Side-chain substitutions in an antibody Fv modelled against Rubrivirga ribosomal protein S20

The starting design was an antibody Fv that sat against a helical, strongly basic surface of the 30S ribosomal protein S20 from Rubrivirga. All structures described here, and every gain, loss or absence of change, were estimated by computation and not measured. Residues are numbered sequentially along each chain, without a standard antibody scheme.

Target sequence: MPQHKSAAKRVRQDAKRRLRNRYQKVRLRTLVKEIQSETDPADAQAKLNAAKAQIDRLAGRRVVHPNTAARVKSQLERHVQTLG

Starting design: VH: QVQLQESGPGLVKPSETLSLTCTVSGGSISSLGHLWGWIRQPPGKGLEWIGSIFSSGDTTYNPSLKSRVTISVDTSKNQFSLKMNSMTAADTAVYYCARDGFGLLDSDSGSTFPPFAYWGQGTLVTVSS VL: QSALTQPPSVSGAPGQRVAISCTGSSANIGDSDDVHWYQQLPRTAPKLLIYGNSKRPSGVPDRFSGSQSGTSASLVITGLQPEDEADYFCQSVDIITESIVFGTGTKVTVL

Co-folded model of the target and the binder:
């Protein structure tokens, strides 16, 4: 039980941040899986373009490290290139 | 124009399992990382969130219902489903499926948890005692 | 499940202003930046009315407005019209239980 309102506020803010980050990381995994399972090159490219915007948003909010965001985008770009 | 439609039995006997399916059209269940939810409303009463699922299979449940609820997704059929065990008269309600507004209602708004932006018509499930 | 507290009913004549309160706790509205409001016309599904405390999705008239302060949120309808007669629900996320929580609902009656 927090003894001071500032300490209680920090606990709740940390819980909020962790819950938000959990949801955003699940959304990232979902986007990655969808692109990796797509076999049509045009559809895969369209999905990749939309996903890059979301990945950049996550990096800007520091949900994922910018280096992780860059690596994931690069991996997805290589994957889509293999489709043709 | 994503559209959602619930289907399943309208009548369930006490102690039996409810099984409902939400069919998604006008969009893919596995696009853009949307959250898909089940919400119910007893006649004349308020809304109660049952649980939600991402197309990846990751789920969250209302803690008061978690022990008897399973939500699943079938991306090949563009559907997600609700199973609720041990039904009682208290479970009589209109059951809704819904999708969140992620990507459209949260990208520039600062919203951390997007709302349920798209809802099915709802289906009444009666548990006769 | 804990619900957010709303008055059971409010009423007003056409053209008047009504306000609907939504009271929660520090674990939901108090720390949430995501209070949403839904309108439910008789025998229909809920429809998103306000999101992110105060934003209106496309198609919602500007006579609907929302705000949040402390552990409470408010929906205001100005220029009340007969078609506004409906149930209104607030919604937040409880970060401790990791649950989506709806308010108890408010019936708006147009006199």
């Amino acid at each position: 039980m927090p003894q001071h309102k500032s300490a209680a506020k920090r606990v709740r803010q940390d819980a909020k941040r962790r819950l938000r980050n959990r949801y955003q990381k699940v959304r990232l995994r979902t986007l990655v899986k969808e692109i990796q399972s797509e076999t049509d090159p045009a559809d895969a490219q369209a999905k990749l373009n939309a996903a890059k915007a979301q990945i950049d948003r996550l990096a800007g909010r520091r949900v994922v490290h910018p280096n992780t965001a860059a690596r994931v985008k690069s991996q997805l770009e290589r994957h889509v290139q293999t489709l043709g | 124009q994503v559209q959602l439609q619930e289907s399943g039995p309208g009548l369930v006997k006490p102690s039996e399992t409810l099984s409902l399916t939400c069919t998604v059209s006008g969009g893919s269940i596995s696009s853009l990382g949307h959250l898909w939810g089940w919400i119910r409303q007893p006649p004349g009463k308020g809304l109660e969130w049952i649980g939600s699922i991402f197309s990846s299979g990751d789920t969250t449940y209302n803690p008061s219902l978690k022990s008897r609820v399973t939500i699943s997704v079938d991306t090949s059929k563009n559907q997600f489903s609700l199973k609720m065990n041990s039904m009682t008269a208290a479970d009589t309600a209109v059951y809704y499926c819904a999708r969140d507004g992620f990507g459209l209602l949260d990208s520039d708004s600062g919203s951390t948890f997007p709302p349920f932006a798209y809802w099915g018509q709802g289906t009444l499930v009666t548990v006769s005692s | 499940q804990s619900a957010l507290t709303q008055p059971p009913s409010v009423s007003g004549a056409p053209g008047q202003r009504v306000a609907i309160s939504c009271t929660g706790s520090s674990a939901n509205i108090g720390d949430s930046d995501d209070v949403h409001w839904y309108q439910q016309l008789p025998r229909t599904a809920p429809k998103l009315l306000i999101y992110g405390n105060s934003k209106r999705p496309s198609g919602v008239p500007d006579r609907f407005s929302g705000s949040q302060s402390g552990t409470s949120a408010s929906l205001v309808i100005t220029g009340l019209q007969p078609e506004d007669e409906a149930d209104y629900f607030c919604q937040s996320v409880d970060i401790i239980t990791e649950s989506i929580v709806f308010g108890t609902g408010t019936k708006v009656t147009v006199l």

The light chain lay toward the target's N-terminal end. Light-chain D31, D33 and E98 formed salt bridges with target R12, K16 and R22, respectively, while light-chain I95 rested against target R12 and K16. The heavy chain covered the next stretch. Heavy-chain F54 lay across target Y23, V26 and R27, heavy-chain F102 met target R27 and Q54, and heavy-chain F113 met target L19 and R20. Heavy-chain D100 and D58 paired with target R27 and R29. Each round of substitution was made on, and compared with, the best design so far, called the template.

Round 1 introduced heavy-chain D58M, and the predicted effect was neutral. In CDR-H2, the aspartate had rested against target V26 and formed a salt bridge with target R29. Methionine kept only the V26 contact, and light-chain D31 lost a hydrogen bond to target Q13. The salt bridge therefore seemed to offer little net benefit, as is common for exposed ion pairs that compete with water. The starting design remained the template.

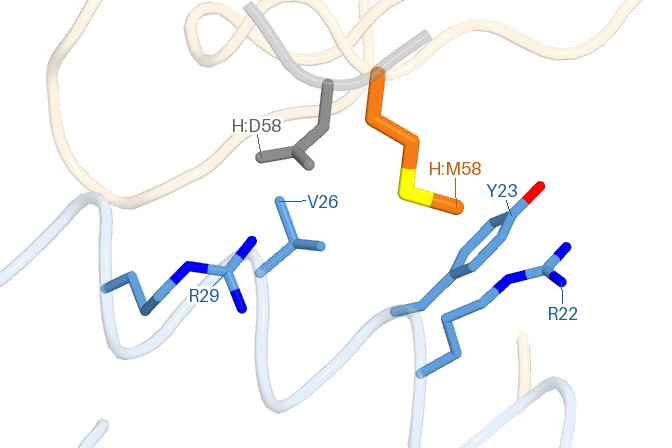
Heavy-chain D58M near target R22, Y23, V26 and R29, with the old side chain in gray, the new one in orange and target residues in blue. In every panel, a dashed line is a polar contact in that particular model; some don't hold up in repeat predictions, and the text doesn't count them.

In round 2, light-chain E98V had a strongly negative predicted effect. This CDR-L3 glutamate had lain against target L19 while its carboxylate paired with target R22. The variant could not be placed reliably on the target, so its contacts were unknown. Valine is shorter and uncharged, which suggested that the position needed glutamate's reach, its charge or both. The substitution was discarded.

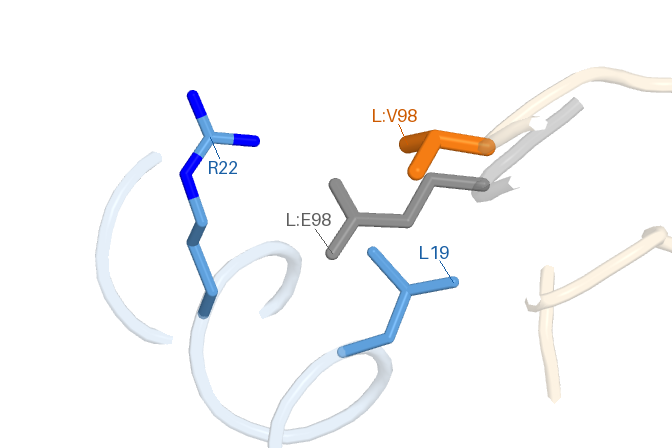
Light-chain E98V beside target L19 and R22.

Heavy-chain F54S followed in round 3, with a negative predicted effect. The CDR-H2 phenylalanine had spread its ring over target Y23, V26 and R27, whereas serine only grazed target V26 and T30. An aromatic residue, a valine and the aliphatic stem of an arginine together offer a largely nonpolar patch, which a small hydroxyl side chain probably left uncovered. The template kept its phenylalanine.

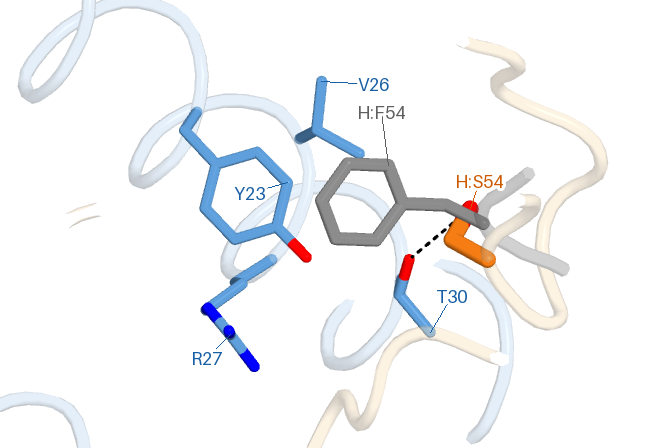
Heavy-chain F54S with target Y23, V26, R27 and T30.

Round 4 combined heavy-chain S30L and G33D in CDR-H1, and the predicted effect was strongly negative. The serine had made only marginal contact with target E34, and the glycine backbone had hydrogen-bonded to target R27. No dependable model of the new complex emerged. An aspartate might have crowded this close approach or been repelled by target E34, but the leucine could also have been responsible. Neither substitution was retained.

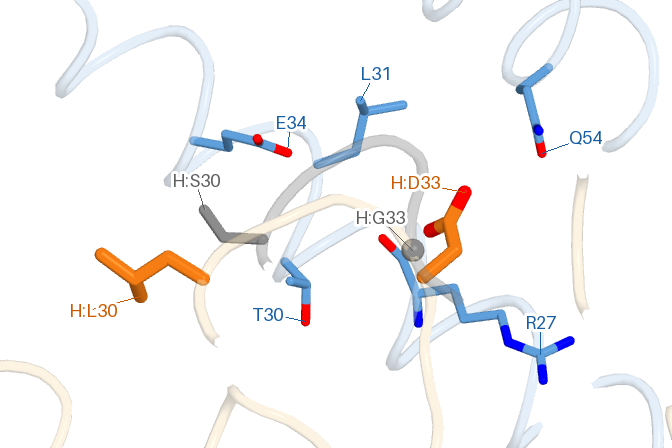
Heavy-chain G33D and S30L near target R27, T30, L31, E34 and Q54.

For heavy-chain P114D, in round 5, the predicted effect was positive. The CDR-H3 proline had scarcely reached target R27, but the aspartate formed salt bridges with target R27 and R61. Elsewhere, heavy-chain L32 gained packing and a backbone hydrogen bond with target Q54, and heavy-chain S56 settled against target T30, while light-chain D31 lost its hydrogen bond to target Q13. The gain plausibly came from placing a negative charge by arginines that proline could not pair with. This variant became the template.

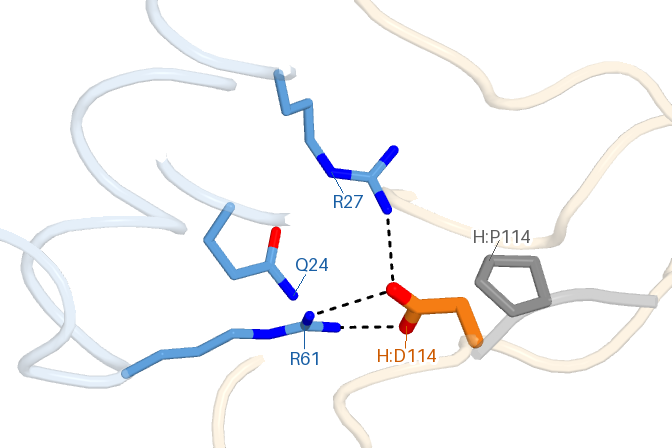
Heavy-chain P114D with target Q24, R27 and R61.

Round 6 made heavy-chain D58S and gave a positive predicted effect. Serine gave up the salt bridge with target R29 and kept only a slight contact with target V26. In CDR-H1, however, the backbones of heavy-chain S30 and G33 gained hydrogen bonds to target K47 and E34, respectively, while light-chain D31 lost contact with target K9. Since methionine had also removed the charge without benefit, serine's small size may have mattered, perhaps by letting the neighboring loops settle. D58S was carried forward with P114D.

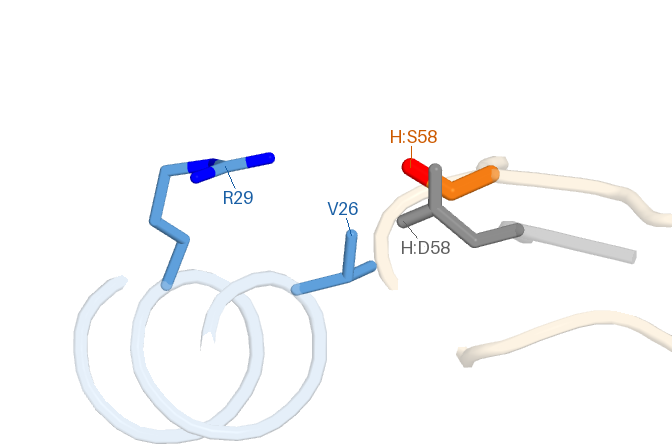
Heavy-chain D58S beside target V26 and R29.

Heavy-chain S55D and L105S were paired in round 7, where the predicted effect was strongly negative. In CDR-H2, S55 had hydrogen-bonded to target E34, and the aspartate now pressed its own negative charge against that glutamate. Backbone hydrogen bonds from heavy-chain L32 and G33 to target E34, and from heavy-chain S30 to target K47, disappeared. Heavy-chain position 105 in CDR-H3 merely exchanged a faint contact with target R61 for one with target R57. Charge repulsion was the likelier cause, although the substitutions were not separated. Both were dropped.

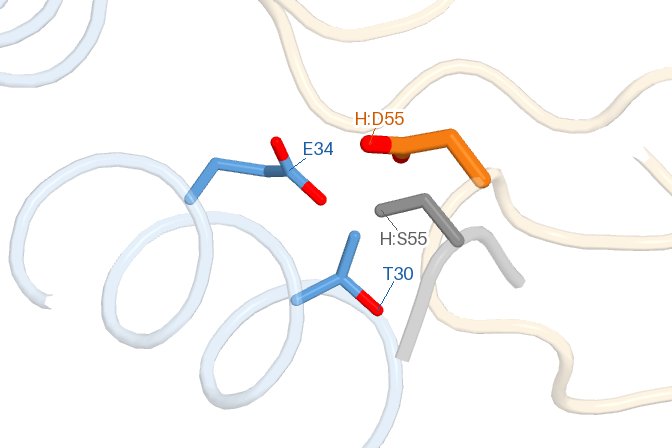
Heavy-chain S55D with target T30 and E34.

Round 8 tested heavy-chain S111W, which was predicted to be neutral. The CDR-H3 serine had brushed target K16 and R20, and tryptophan lay more fully against R20. Aromatic rings often pair well with arginine, but this added contact brought no evident advantage, and the template was unchanged.

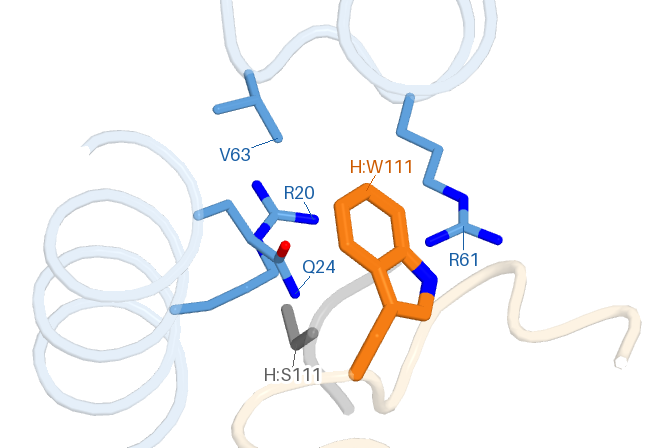
Heavy-chain S111W near target R20, Q24, R61 and V63, with the old binder superimposed on the new pose.

In round 9, heavy-chain G103D and F113I together had no appreciable predicted effect. Both lay in CDR-H3. The glycine had skirted target Q54 and R57, and the aspartate made a backbone hydrogen bond to R57 without a salt bridge. The phenylalanine had covered target L19, R20 and Y23, of which the smaller isoleucine kept only Y23. Heavy-chain T60 and F102 gained hydrogen bonds to target Y23 and R61, while heavy-chain S30 and F54 lost contacts with target K47 and T30. Gains and losses may have cancelled, and the pair was not adopted.

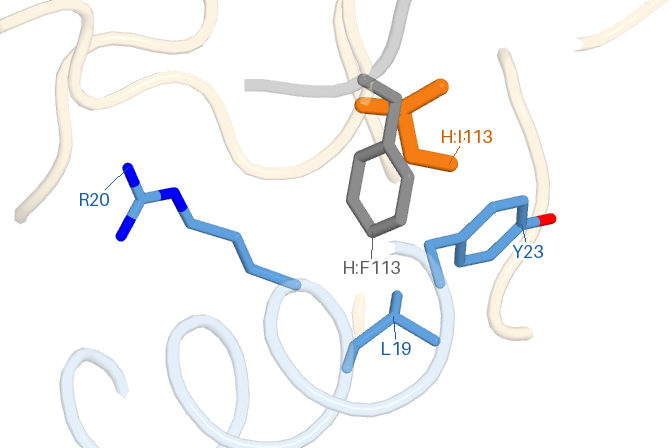
Heavy-chain F113I with target L19, R20 and Y23.

The predicted effect of heavy-chain S31T with S56E, in round 10, was negative. In CDR-H1, S31 had rested against target K47, whereas threonine only grazed target K47 and E34. In CDR-H2, S56 had hydrogen-bonded to target T30 and, through a backbone interaction, to target K33. Glutamate still lay against T30 but exchanged those bonds for a salt bridge with target R29, and heavy-chain F54 lost contact with T30. The new ion pair apparently did not make up for the losses, and the template stood.

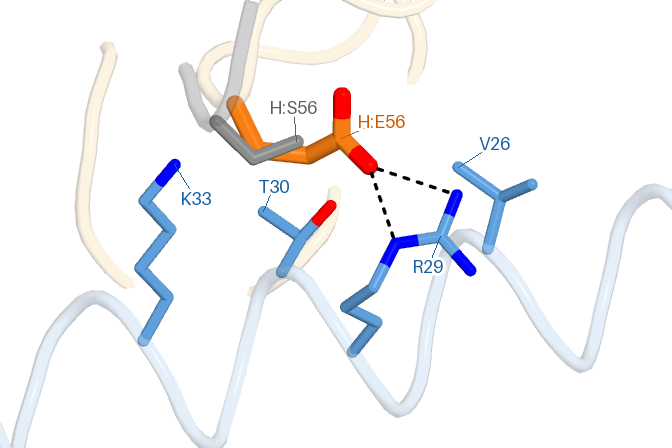
Heavy-chain S56E near target V26, R29, T30 and K33.

Round 11 introduced heavy-chain F102D, for which the predicted effect was negative. The CDR-H3 phenylalanine had lain against target R27, Q54 and L58, but the aspartate held no consistent contact with the target. New contacts from heavy-chain S30 to target E34 and from light-chain D31 to target K9 did not compensate. Despite the nearby arginine, this site appeared to call for nonpolar bulk, and phenylalanine was kept.

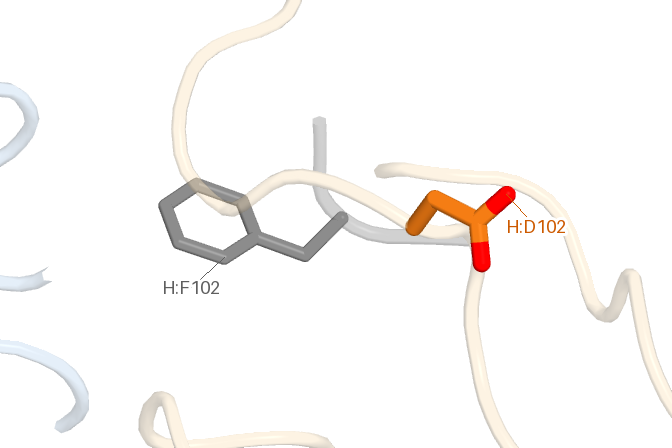
Heavy-chain F102D, with the old binder superimposed on the new pose and no target residue near enough to be drawn.

Heavy-chain S31T was made alone in round 12, and its predicted effect was neutral. As before, the serine's contact with target K47 gave way to a glancing approach to target K47 and E34, and light-chain D31 regained contact with target K9. This tolerance pointed to S56E as the probable cause of the decline in round 10. The template was not replaced.

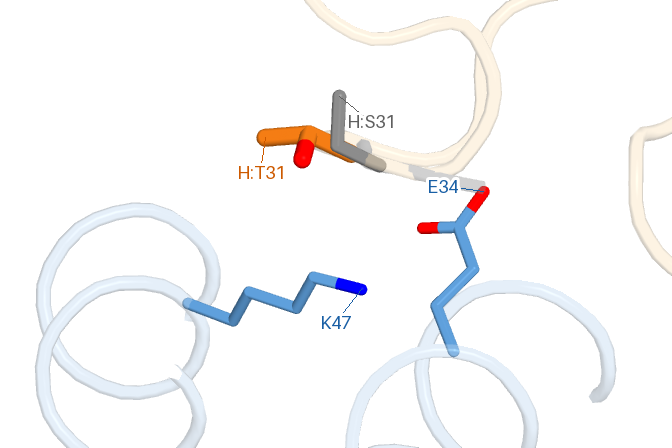
Heavy-chain S31T beside target E34 and K47.

Round 13 joined heavy-chain S31A and G33A, with a positive predicted effect. Like threonine, alanine at position 31 loosened the contact with target K47 and only skimmed target E34. Alanine at position 33 preserved the glycine's backbone hydrogen bonds to target R27 and E34 and added packing against target R27, T30 and L31. Its methyl group probably filled a small gap without the bulk or charge of the aspartate in round 4, though neither alanine was tested alone. Both entered the template.

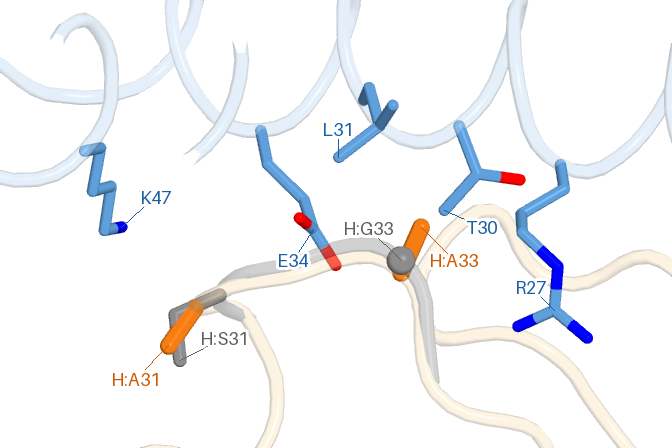
Heavy-chain G33A and S31A with target R27, T30, L31, E34 and K47.

In round 14, the predicted effect of heavy-chain F54D was strongly negative. The ring had by then covered target Y23, V26, R27 and T30, and without it no reliable binding arrangement was found. Together with the serine result, this suggested that the patch needed a large nonpolar partner and that a carboxylate, which is costly to remove from water, suited it especially poorly. The variant was set aside.

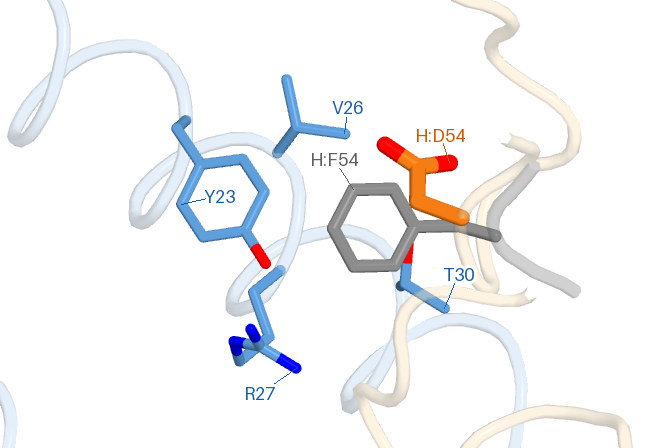
Heavy-chain F54D near target Y23, V26, R27 and T30, with the variant superimposed on the earlier design's pose.

Round 15 restored the original residue through heavy-chain S58D, and the predicted effect was negative. Aspartate lay more closely against target V26 than serine had, but did not recover the salt bridge with target R29, and heavy-chain F54 lost contact with target T30. This agreed with the idea that a larger residue here hindered the seating of its neighbors. Serine stayed in the template.

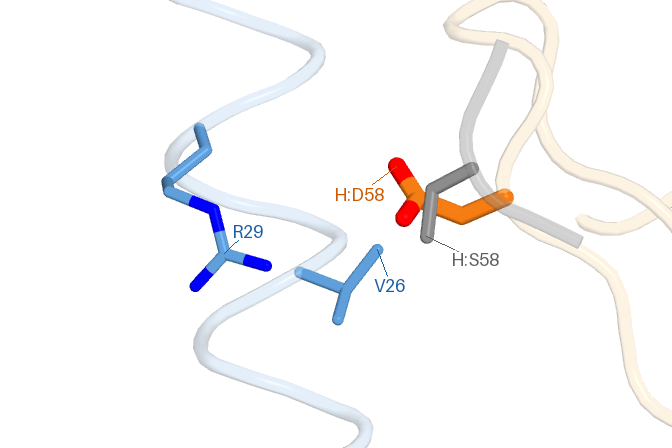
Heavy-chain S58D beside target V26 and R29.

Light-chain S32D, in round 16, produced essentially no predicted change. The CDR-L1 serine had made slight contact with target K16, and the aspartate formed a backbone hydrogen bond to it. No salt bridge appeared, so the added charge seemed to go unused, and the substitution was not kept.

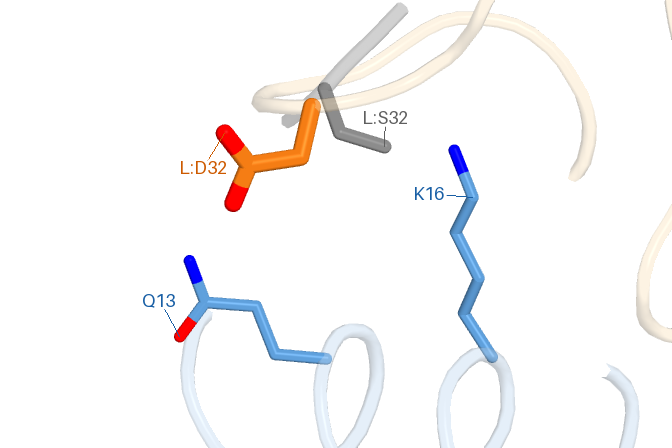
Light-chain S32D with target Q13 and K16.

The best design overall was the template from round 13, which carried heavy-chain S31A, G33A, D58S and P114D and an unchanged light chain. Its interface was modelled with confidence, and its predicted improvement over the starting design was large.

Final design: VH: QVQLQESGPGLVKPSETLSLTCTVSGGSISALAHLWGWIRQPPGKGLEWIGSIFSSGSTTYNPSLKSRVTISVDTSKNQFSLKMNSMTAADTAVYYCARDGFGLLDSDSGSTFDPFAYWGQGTLVTVSS VL: QSALTQPPSVSGAPGQRVAISCTGSSANIGDSDDVHWYQQLPRTAPKLLIYGNSKRPSGVPDRFSGSQSGTSASLVITGLQPEDEADYFCQSVDIITESIVFGTGTKVTVL

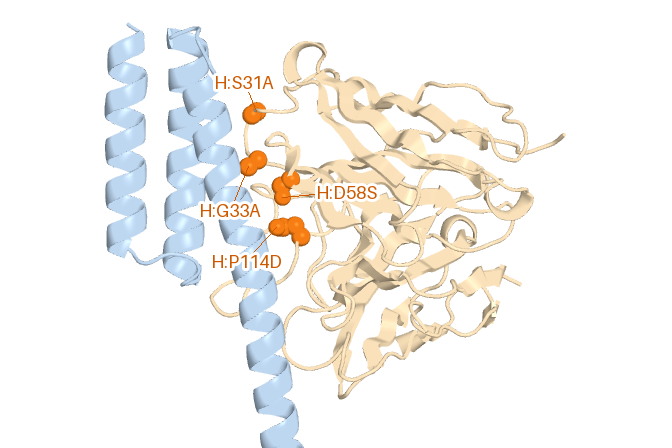
The whole final complex, with the target in pale blue, the binder in pale orange and side chains that differ from the start as orange spheres.

The predictions favored a binder organized around target R27. Heavy-chain F54 and F102 supplied large nonpolar side chains against this arginine and the surface around it, while heavy-chain D100 and D114 paired with its charge. Farther along the interface, they favored keeping light-chain E98, long and acidic, against target L19 and R22. Near target V26, T30, L31 and E34, the preference was for small, uncharged residues: serines at heavy-chain 55 and 56 for hydrogen bonding, serine at heavy-chain 58 and, probably, alanine at heavy-chain 33 for close packing. Heavy-chain positions 31 and 111 and light-chain position 32 tolerated the changes tried.

Although the target was rich in arginine and lysine, the predictions did not favor acidic residues indiscriminately. They argued against replacing heavy-chain F54 or F102 with small polar or acidic side chains, against pursuing salt bridges to target R29 and, less directly, against placing a carboxylate beside target E34. Added negative charge was favored where it reached an arginine from a position that had contributed little, leaving the existing packing and hydrogen bonds largely intact.